Editing a nanobody against MraZ

The target is the bacterial transcriptional regulator MraZ: MQTDYFERKLDDKRRLTIPAELRAEFASGVVLTRGFGKYLHLYPQQIWDREVESALTGSILDERVADLNVKFRRGKTASALDQKQGRVTIEQHLLDYAGIDREVVAVRAGEYFRLIAAENAE

The starting binder is a nanobody: DVQLVESGGGLVQPGGSLRLSCAASESIARMIFIAWYRQGPGEQRELVAVIMFAGETMYADSVKGRFTISRDNAKNMVYLLMSNLRPEDTAVYYCNRLSGEPWGQGTQVTVSS

Folding the sequences together gives this model.
Amino acid sequence: MQTDYFERKLDDKRRLTIPAELRAEFASGVVLTRGFGKYLHLYPQQIWDREVESALTGSILDERVADLNVKFRRGKTASALDQKQGRVTIEQHLLDYAGIDREVVAVRAGEYFRLIAAENAE
Amino acid sequence: DVQLVESGGGLVQPGGSLRLSCAASESIARMIFIAWYRQGPGEQRELVAVIMFAGETMYADSVKGRFTISRDNAKNMVYLLMSNLRPEDTAVYYCNRLSGEPWGQGTQVTVSS
């Protein structure tokens, strides 16, 4: 079963509970980055390593690849999914960037998700 | 092994417009990044625009506001709409994944009065 959309309320420790059916996708870890607007990207670690990190591995001397690297790495966090409760902490600076208070909508975008403040979702 | 074939280039006057197309031989759904590059006479190939699966974009400063990259994941197509073209935009344009191999033959754009 492929979950393309879910809504969650962050707990008091800024943790997002990943739906049980998605936890296998995040077994290797969770990467959070800024989006290109007021939202975040949420990647399974394996997808980040295979599809994003490798694509950004080019000449750092290419100014446009370097700009893209800065965009994706500024404020990036990587962590393990809490195995018992399936939670991941979203650092405050990322919540501030995306304008997320407590209620989050996650929307699948191929192999990654957008995390959006619920009041800004569609 | 996805092959990307560029088309749509041509001769155009300054101020004109062209739309470049990039046709993929297979699904581009796993290609998080797809990009247009260009290479002018005697120059190194440079990144012009990037688009992610869900439509996020980034542009070189020299084309920002004039060029628009788009992708149709269902049709396995990527496009570059070029407006207000300048002689400096004259180049062979290439479509590729961001890491850049293999390269296609590209499509020539010539902006001349």

Residues are numbered sequentially along each chain, not by an antibody scheme. All structures are computed, so every binding effect here is a prediction, not a measurement.

At the start, the binder's CDR1 residues Ile32 and Phe33 rest against target helices, with Ile32 also meeting target Tyr112. In CDR2, Met52 lies among target aromatic rings, and Glu56 pairs with target Arg114. Leu98 of CDR3 touches target Ala55. Each step edits the parent, the best binder so far, and is compared with it.

1. Problem: Does p.Leu98Met improve predicted binding? Solution: Yes, and this becomes the parent. Leu98 touches target Ala55, while the longer, flexible methionine also reaches target Leu68, probably covering more of this nonpolar helical surface. The binder's neighboring Arg97 also gains a salt bridge to target Glu51.

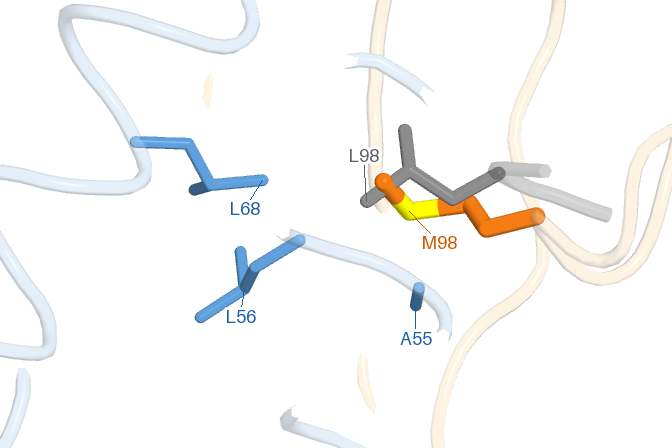
The p.Leu98Met edit near Ala55, Leu56 and Leu68, with the old side chain gray, the new one orange and target residues blue. Throughout, dashed lines are the polar contacts of just the one model drawn; the text goes by what most predictions agree on, which may be fewer bonds.

2. Problem: Should the p.Phe53Tyr variant bind worse than the parent? Solution: No, it is predicted to bind about the same, and the parent stays. Either ring at this CDR2 position lies against target Ala109 and Gly110, so the added hydroxyl seems to contribute little.

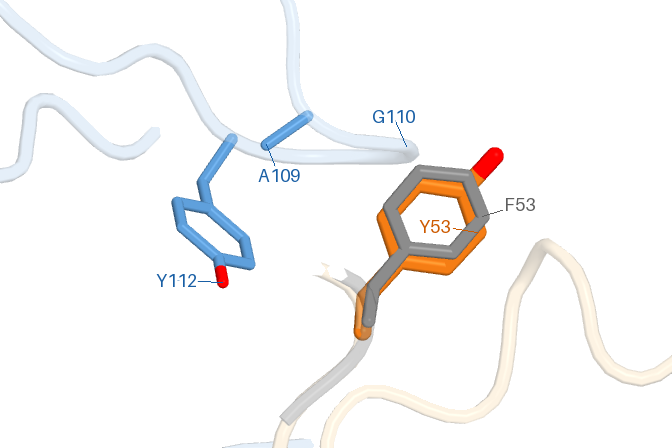
The p.Phe53Tyr edit near target Ala109, Gly110 and Tyr112.

3. Problem: Is binding lost with p.Ala54Trp and p.Met58Asp? Solution: Yes, predicted binding falls sharply, and both are dropped. In the parent's CDR2, Ala54 grazes target Ala109, Tyr112 and Arg114, while Met58 meets target Leu68 and Lys71. The variant cannot be placed reliably. Crowding at 54 or a charge beside target Leu68 could be responsible.

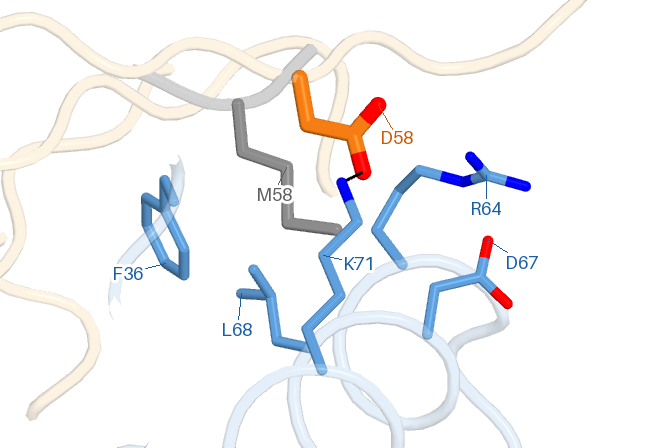
The p.Met58Asp edit near target Asp67, Leu68 and Lys71.

4. Problem: Could p.Thr57Ala boost affinity? Solution: No, predicted binding stays level, and the parent is kept. Threonine and alanine both only brush target Phe36, suggesting that this CDR2 side chain does little at the interface.

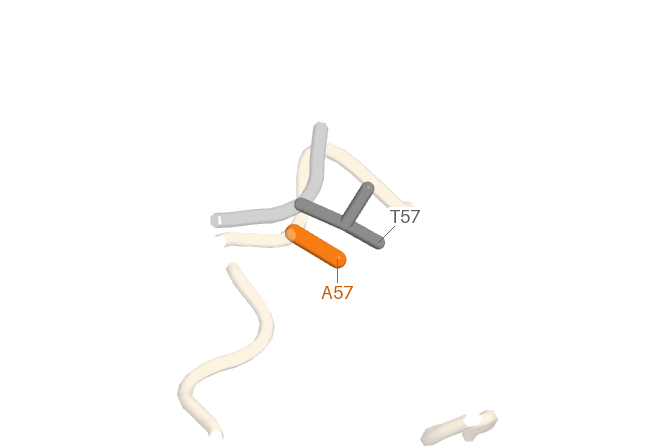
The p.Thr57Ala edit, with no target residue close enough to draw.

5. Problem: Do p.Ala54Gly and p.Glu56Asp confer improved recognition? Solution: Yes, predicted recognition improves, and both carry forward. Where Ala54 makes only glancing contact, the Gly54 backbone hydrogen-bonds to target Tyr112 and Arg114, perhaps because glycine lets the loop settle closer. Asp56 keeps glutamate's salt bridge to target Arg114 and hydrogen bonds to Tyr39 and His41, but loses the one to Tyr112. This step alone cannot divide the credit.

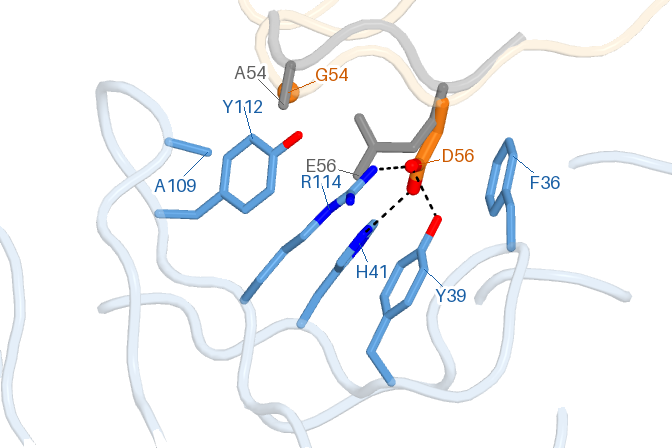
The p.Ala54Gly and p.Glu56Asp edits near target Tyr39, His41, Tyr112 and Arg114.

6. Problem: Does p.Met98Phe improve predicted binding? Solution: No, it makes it worse, so Met98 stays. Methionine touches target Leu68 in this parent, and phenylalanine adds Ala55 and Val65. The wider contact does not explain the decline, though a rigid ring may fit less comfortably than a flexible chain.

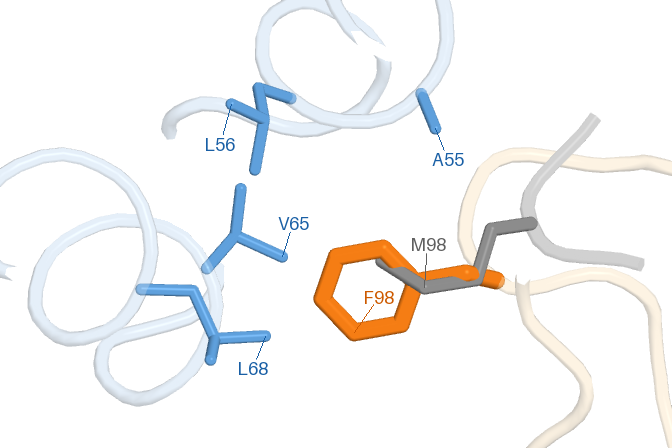
The p.Met98Phe edit near target Ala55, Val65 and Leu68.

7. Problem: Should the p.Met31Arg variant bind worse than the parent? Solution: No, it is predicted to bind better and becomes the parent. Met31 in CDR1 has no consistent partner, whereas arginine forms a salt bridge with target Glu51. That attraction apparently outweighs the nearby positive charge of target Arg50. The binder's Ile32 also gains contact with target Tyr43.

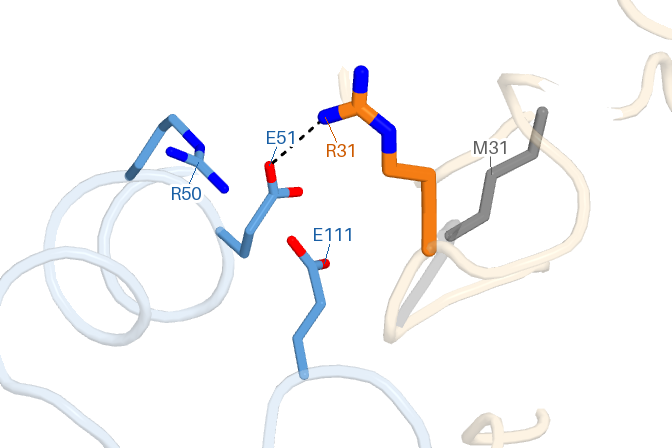
The p.Met31Arg edit near target Arg50, Glu51 and Glu111.

8. Problem: Is binding lost with p.Arg30Lys? Solution: No, predicted binding is preserved, and the parent stays. Both positive side chains merely skim target Glu111, so this CDR1 position seems too peripheral for the exchange to matter.

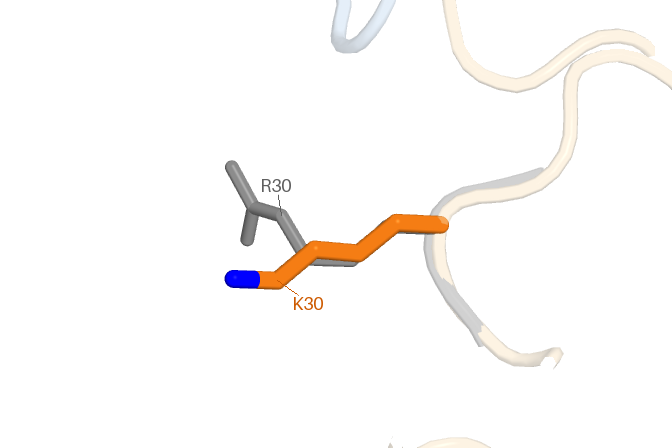
The p.Arg30Lys edit, with no target residue close enough to draw.

9. Problem: Could p.Phe53Leu boost affinity? Solution: No, it likely reduces predicted binding, so Phe53 stays. Leucine keeps target Gly110 but gives up Ala109, suggesting that a flat ring covers these small residues better. Nearby, target Glu111 gains a salt bridge with binder Arg30 and loses contact with binder Ile32.

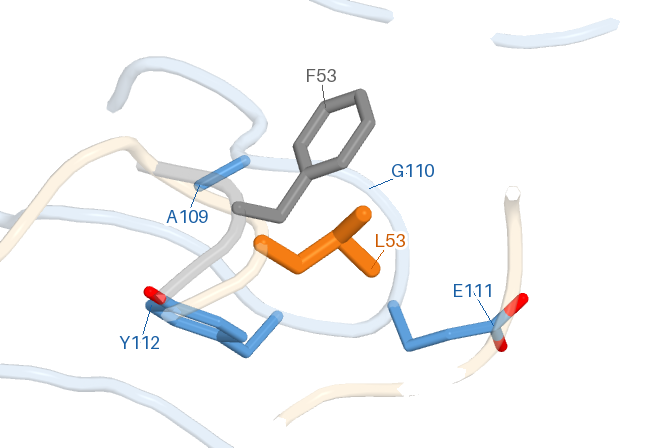
The p.Phe53Leu edit near target Ala109, Gly110 and Glu111.

10. Problem: Do p.Ile32Leu and p.Phe33Arg confer improved recognition? Solution: No, predicted recognition worsens greatly, and neither is kept. The parent's Ile32 fits against target Tyr43, Glu51, Glu111 and Tyr112, and its Phe33 against Val52, Ala55 and Phe72. No dependable arrangement emerges for the variant. Burying a charge in that greasy patch is a plausible cause, but the reshaped side chain at 32 may contribute.

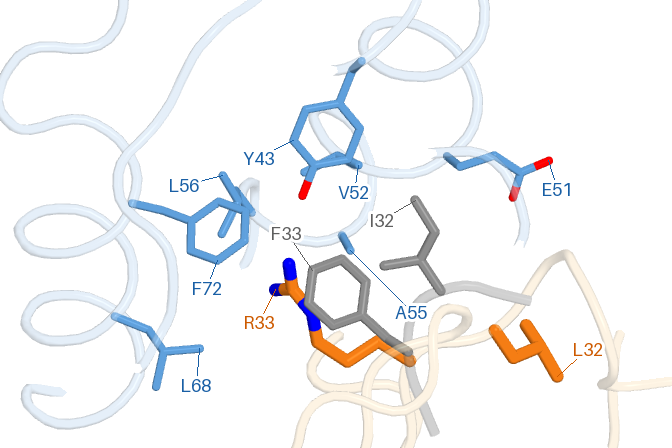
The p.Ile32Leu and p.Phe33Arg edits near target Tyr43, Val52, Ala55 and Phe72.

11. Problem: Do p.Asp56Ser and p.Thr57Ser improve predicted binding? Solution: No, they make it far worse and are discarded. Ser56 hydrogen-bonds to target Tyr39 and Arg114, but lacks aspartate's salt bridge and its bonds to His41 and the Phe36 backbone. The binder's Gly54 also loses its bond to target Tyr112. Position 57 still just brushes target Phe36 and tolerates alanine in step 4, so the missing acid is the likelier cause.

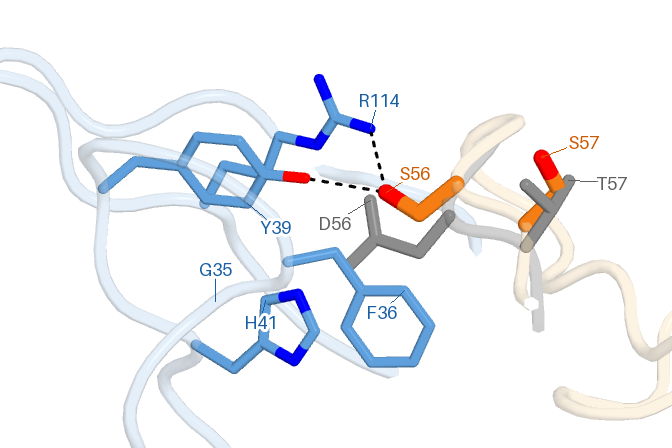
The p.Asp56Ser and p.Thr57Ser edits near target Phe36, Tyr39, His41 and Arg114.

12. Problem: Should the p.Met52Trp variant bind worse than the parent? Solution: Yes, it is predicted to be much worse, so Met52 stays. Tryptophan keeps methionine's contacts with target Phe36, His41, Phe72 and Tyr112 and adds a hydrogen bond to Tyr43. However, binder Phe33 loses target Phe72, and framework Leu47 loses target Arg64. The bulky ring may push its neighbors out of position.

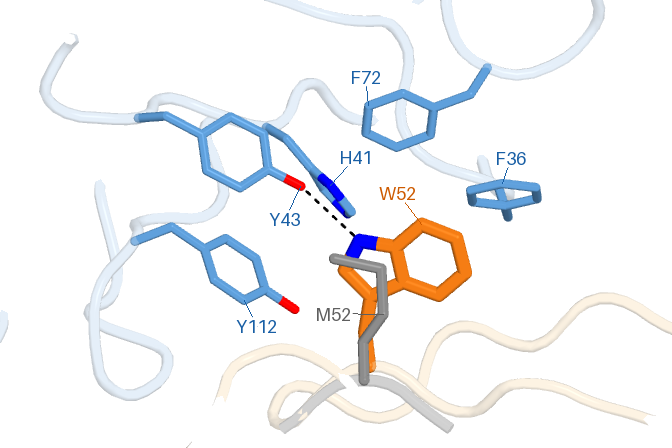
The p.Met52Trp edit near target Phe36, His41, Tyr43, Phe72 and Tyr112.

13. Problem: Is binding lost with p.Asp56Glu? Solution: No, predicted binding holds, and Asp56 stays. Glutamate keeps the links to target Tyr39, His41 and Arg114, trading a hydrogen bond to the Phe36 backbone for one to Tyr112. Either acid seems to serve, which points to Gly54 as the likelier source of the gain in step 5.

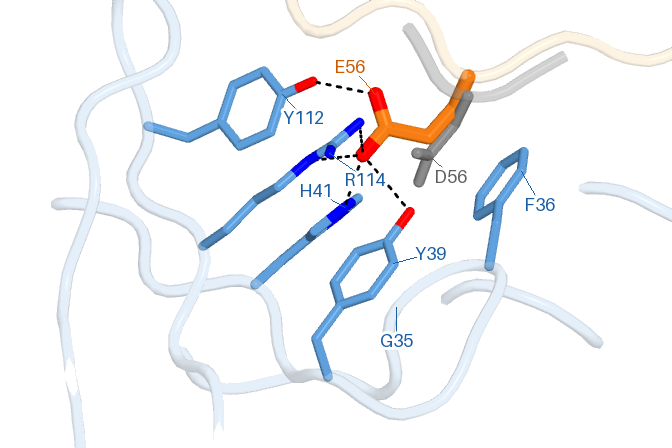
The p.Asp56Glu edit near target Tyr39, His41, Tyr112 and Arg114.

14. Problem: Could p.Phe33Pro and p.Phe53Tyr boost affinity? Solution: No, predicted binding drops steeply, and the parent stays. The variant has no trustworthy placement, so its contacts are unknown. Since Tyr53 alone is neutral in step 2, suspicion falls on proline, which removes the ring lying against target Val52, Ala55 and Phe72 and constrains the backbone.

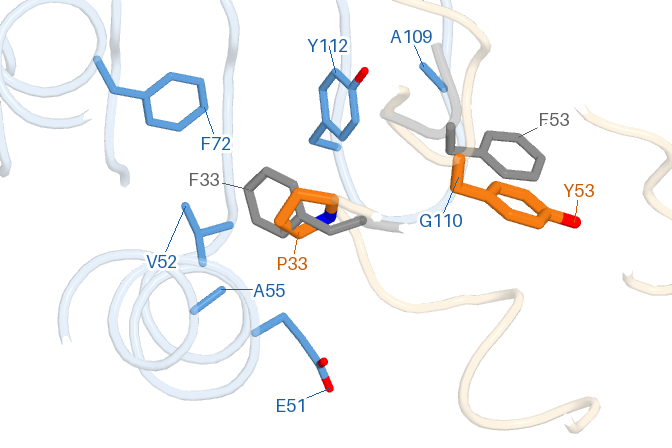
The p.Phe33Pro and p.Phe53Tyr edits near target Val52, Phe72, Ala109 and Gly110.

15. Problem: Do p.Phe53Val and p.Asp56Glu confer improved recognition? Solution: No, predicted recognition worsens, and both are dropped. Valine scarcely reaches target Ala109 and Gly110, and the binder's framework Leu47 and Ala60 lose target Arg64. Glu56 retains the salt bridge to target Arg114 and is neutral alone, so losing the ring at 53 probably explains the decline.

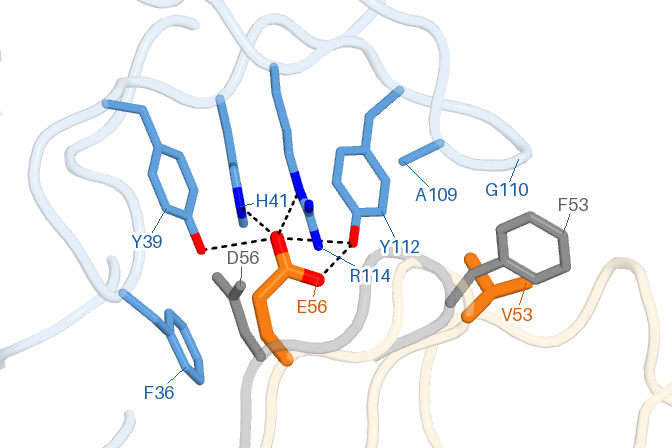
The p.Phe53Val and p.Asp56Glu edits near target His41, Ala109, Gly110 and Arg114.

16. Problem: Do p.Thr57Tyr and p.Met58Trp improve predicted binding? Solution: Yes, and both are kept. Tyr57, like threonine, only grazes target Phe36. Trp58 retains methionine's contacts with target Leu68 and Lys71, hydrogen-bonds to Asp67 and reaches Arg64, which binder Leu47 lets go. A broad ring bearing a hydrogen-bond donor plausibly suits this partly charged helix, although neither edit is tested alone.

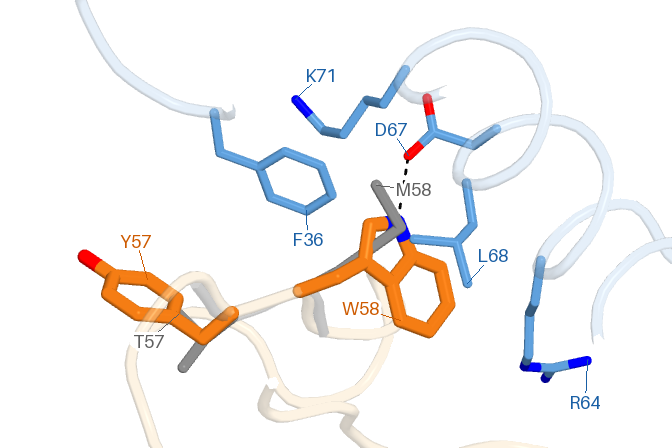
The p.Thr57Tyr and p.Met58Trp edits near target Arg64, Asp67, Leu68 and Lys71.

The best design overall carries p.Met31Arg, p.Ala54Gly, p.Glu56Asp, p.Thr57Tyr, p.Met58Trp and p.Leu98Met. It has a confidently modeled interface and is predicted to bind far better than the start.

Its sequence is: DVQLVESGGGLVQPGGSLRLSCAASESIARRIFIAWYRQGPGEQRELVAVIMFGGDYWYADSVKGRFTISRDNAKNMVYLLMSNLRPEDTAVYYCNRMSGEPWGQGTQVTVSS

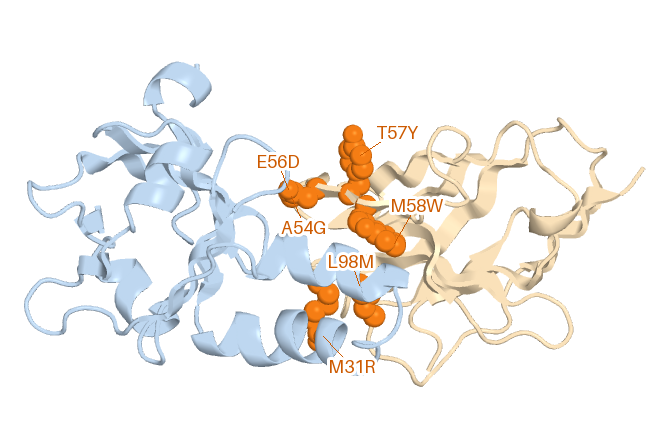
The final complex, with the target pale blue, the binder pale orange and side chains that differ from the start as orange spheres.

The predictions favor a binder with a nonpolar center: Ile32 against target Tyr43 and Tyr112, Phe33 over Val52, Ala55 and Phe72, and flexible methionines at 52 and 98. Around it, they favor an acid at 56 facing target Tyr39, His41 and Arg114, arginine at 31 for Glu51, and an aromatic ring at 53 over Ala109 and Gly110. Glycine at 54 and tryptophan at 58 also appear favorable, though each arrives with another edit. Binder positions 30 and 57 tolerate the single changes tried.

They disfavor large rings at 52 or 98 and smaller, branched side chains at 53. On the evidence of paired edits, they also argue against arginine or proline at 33, removing the acid at 56, and combining Trp54 with Asp58. Added contacts are not enough, and fit appears to matter more than size.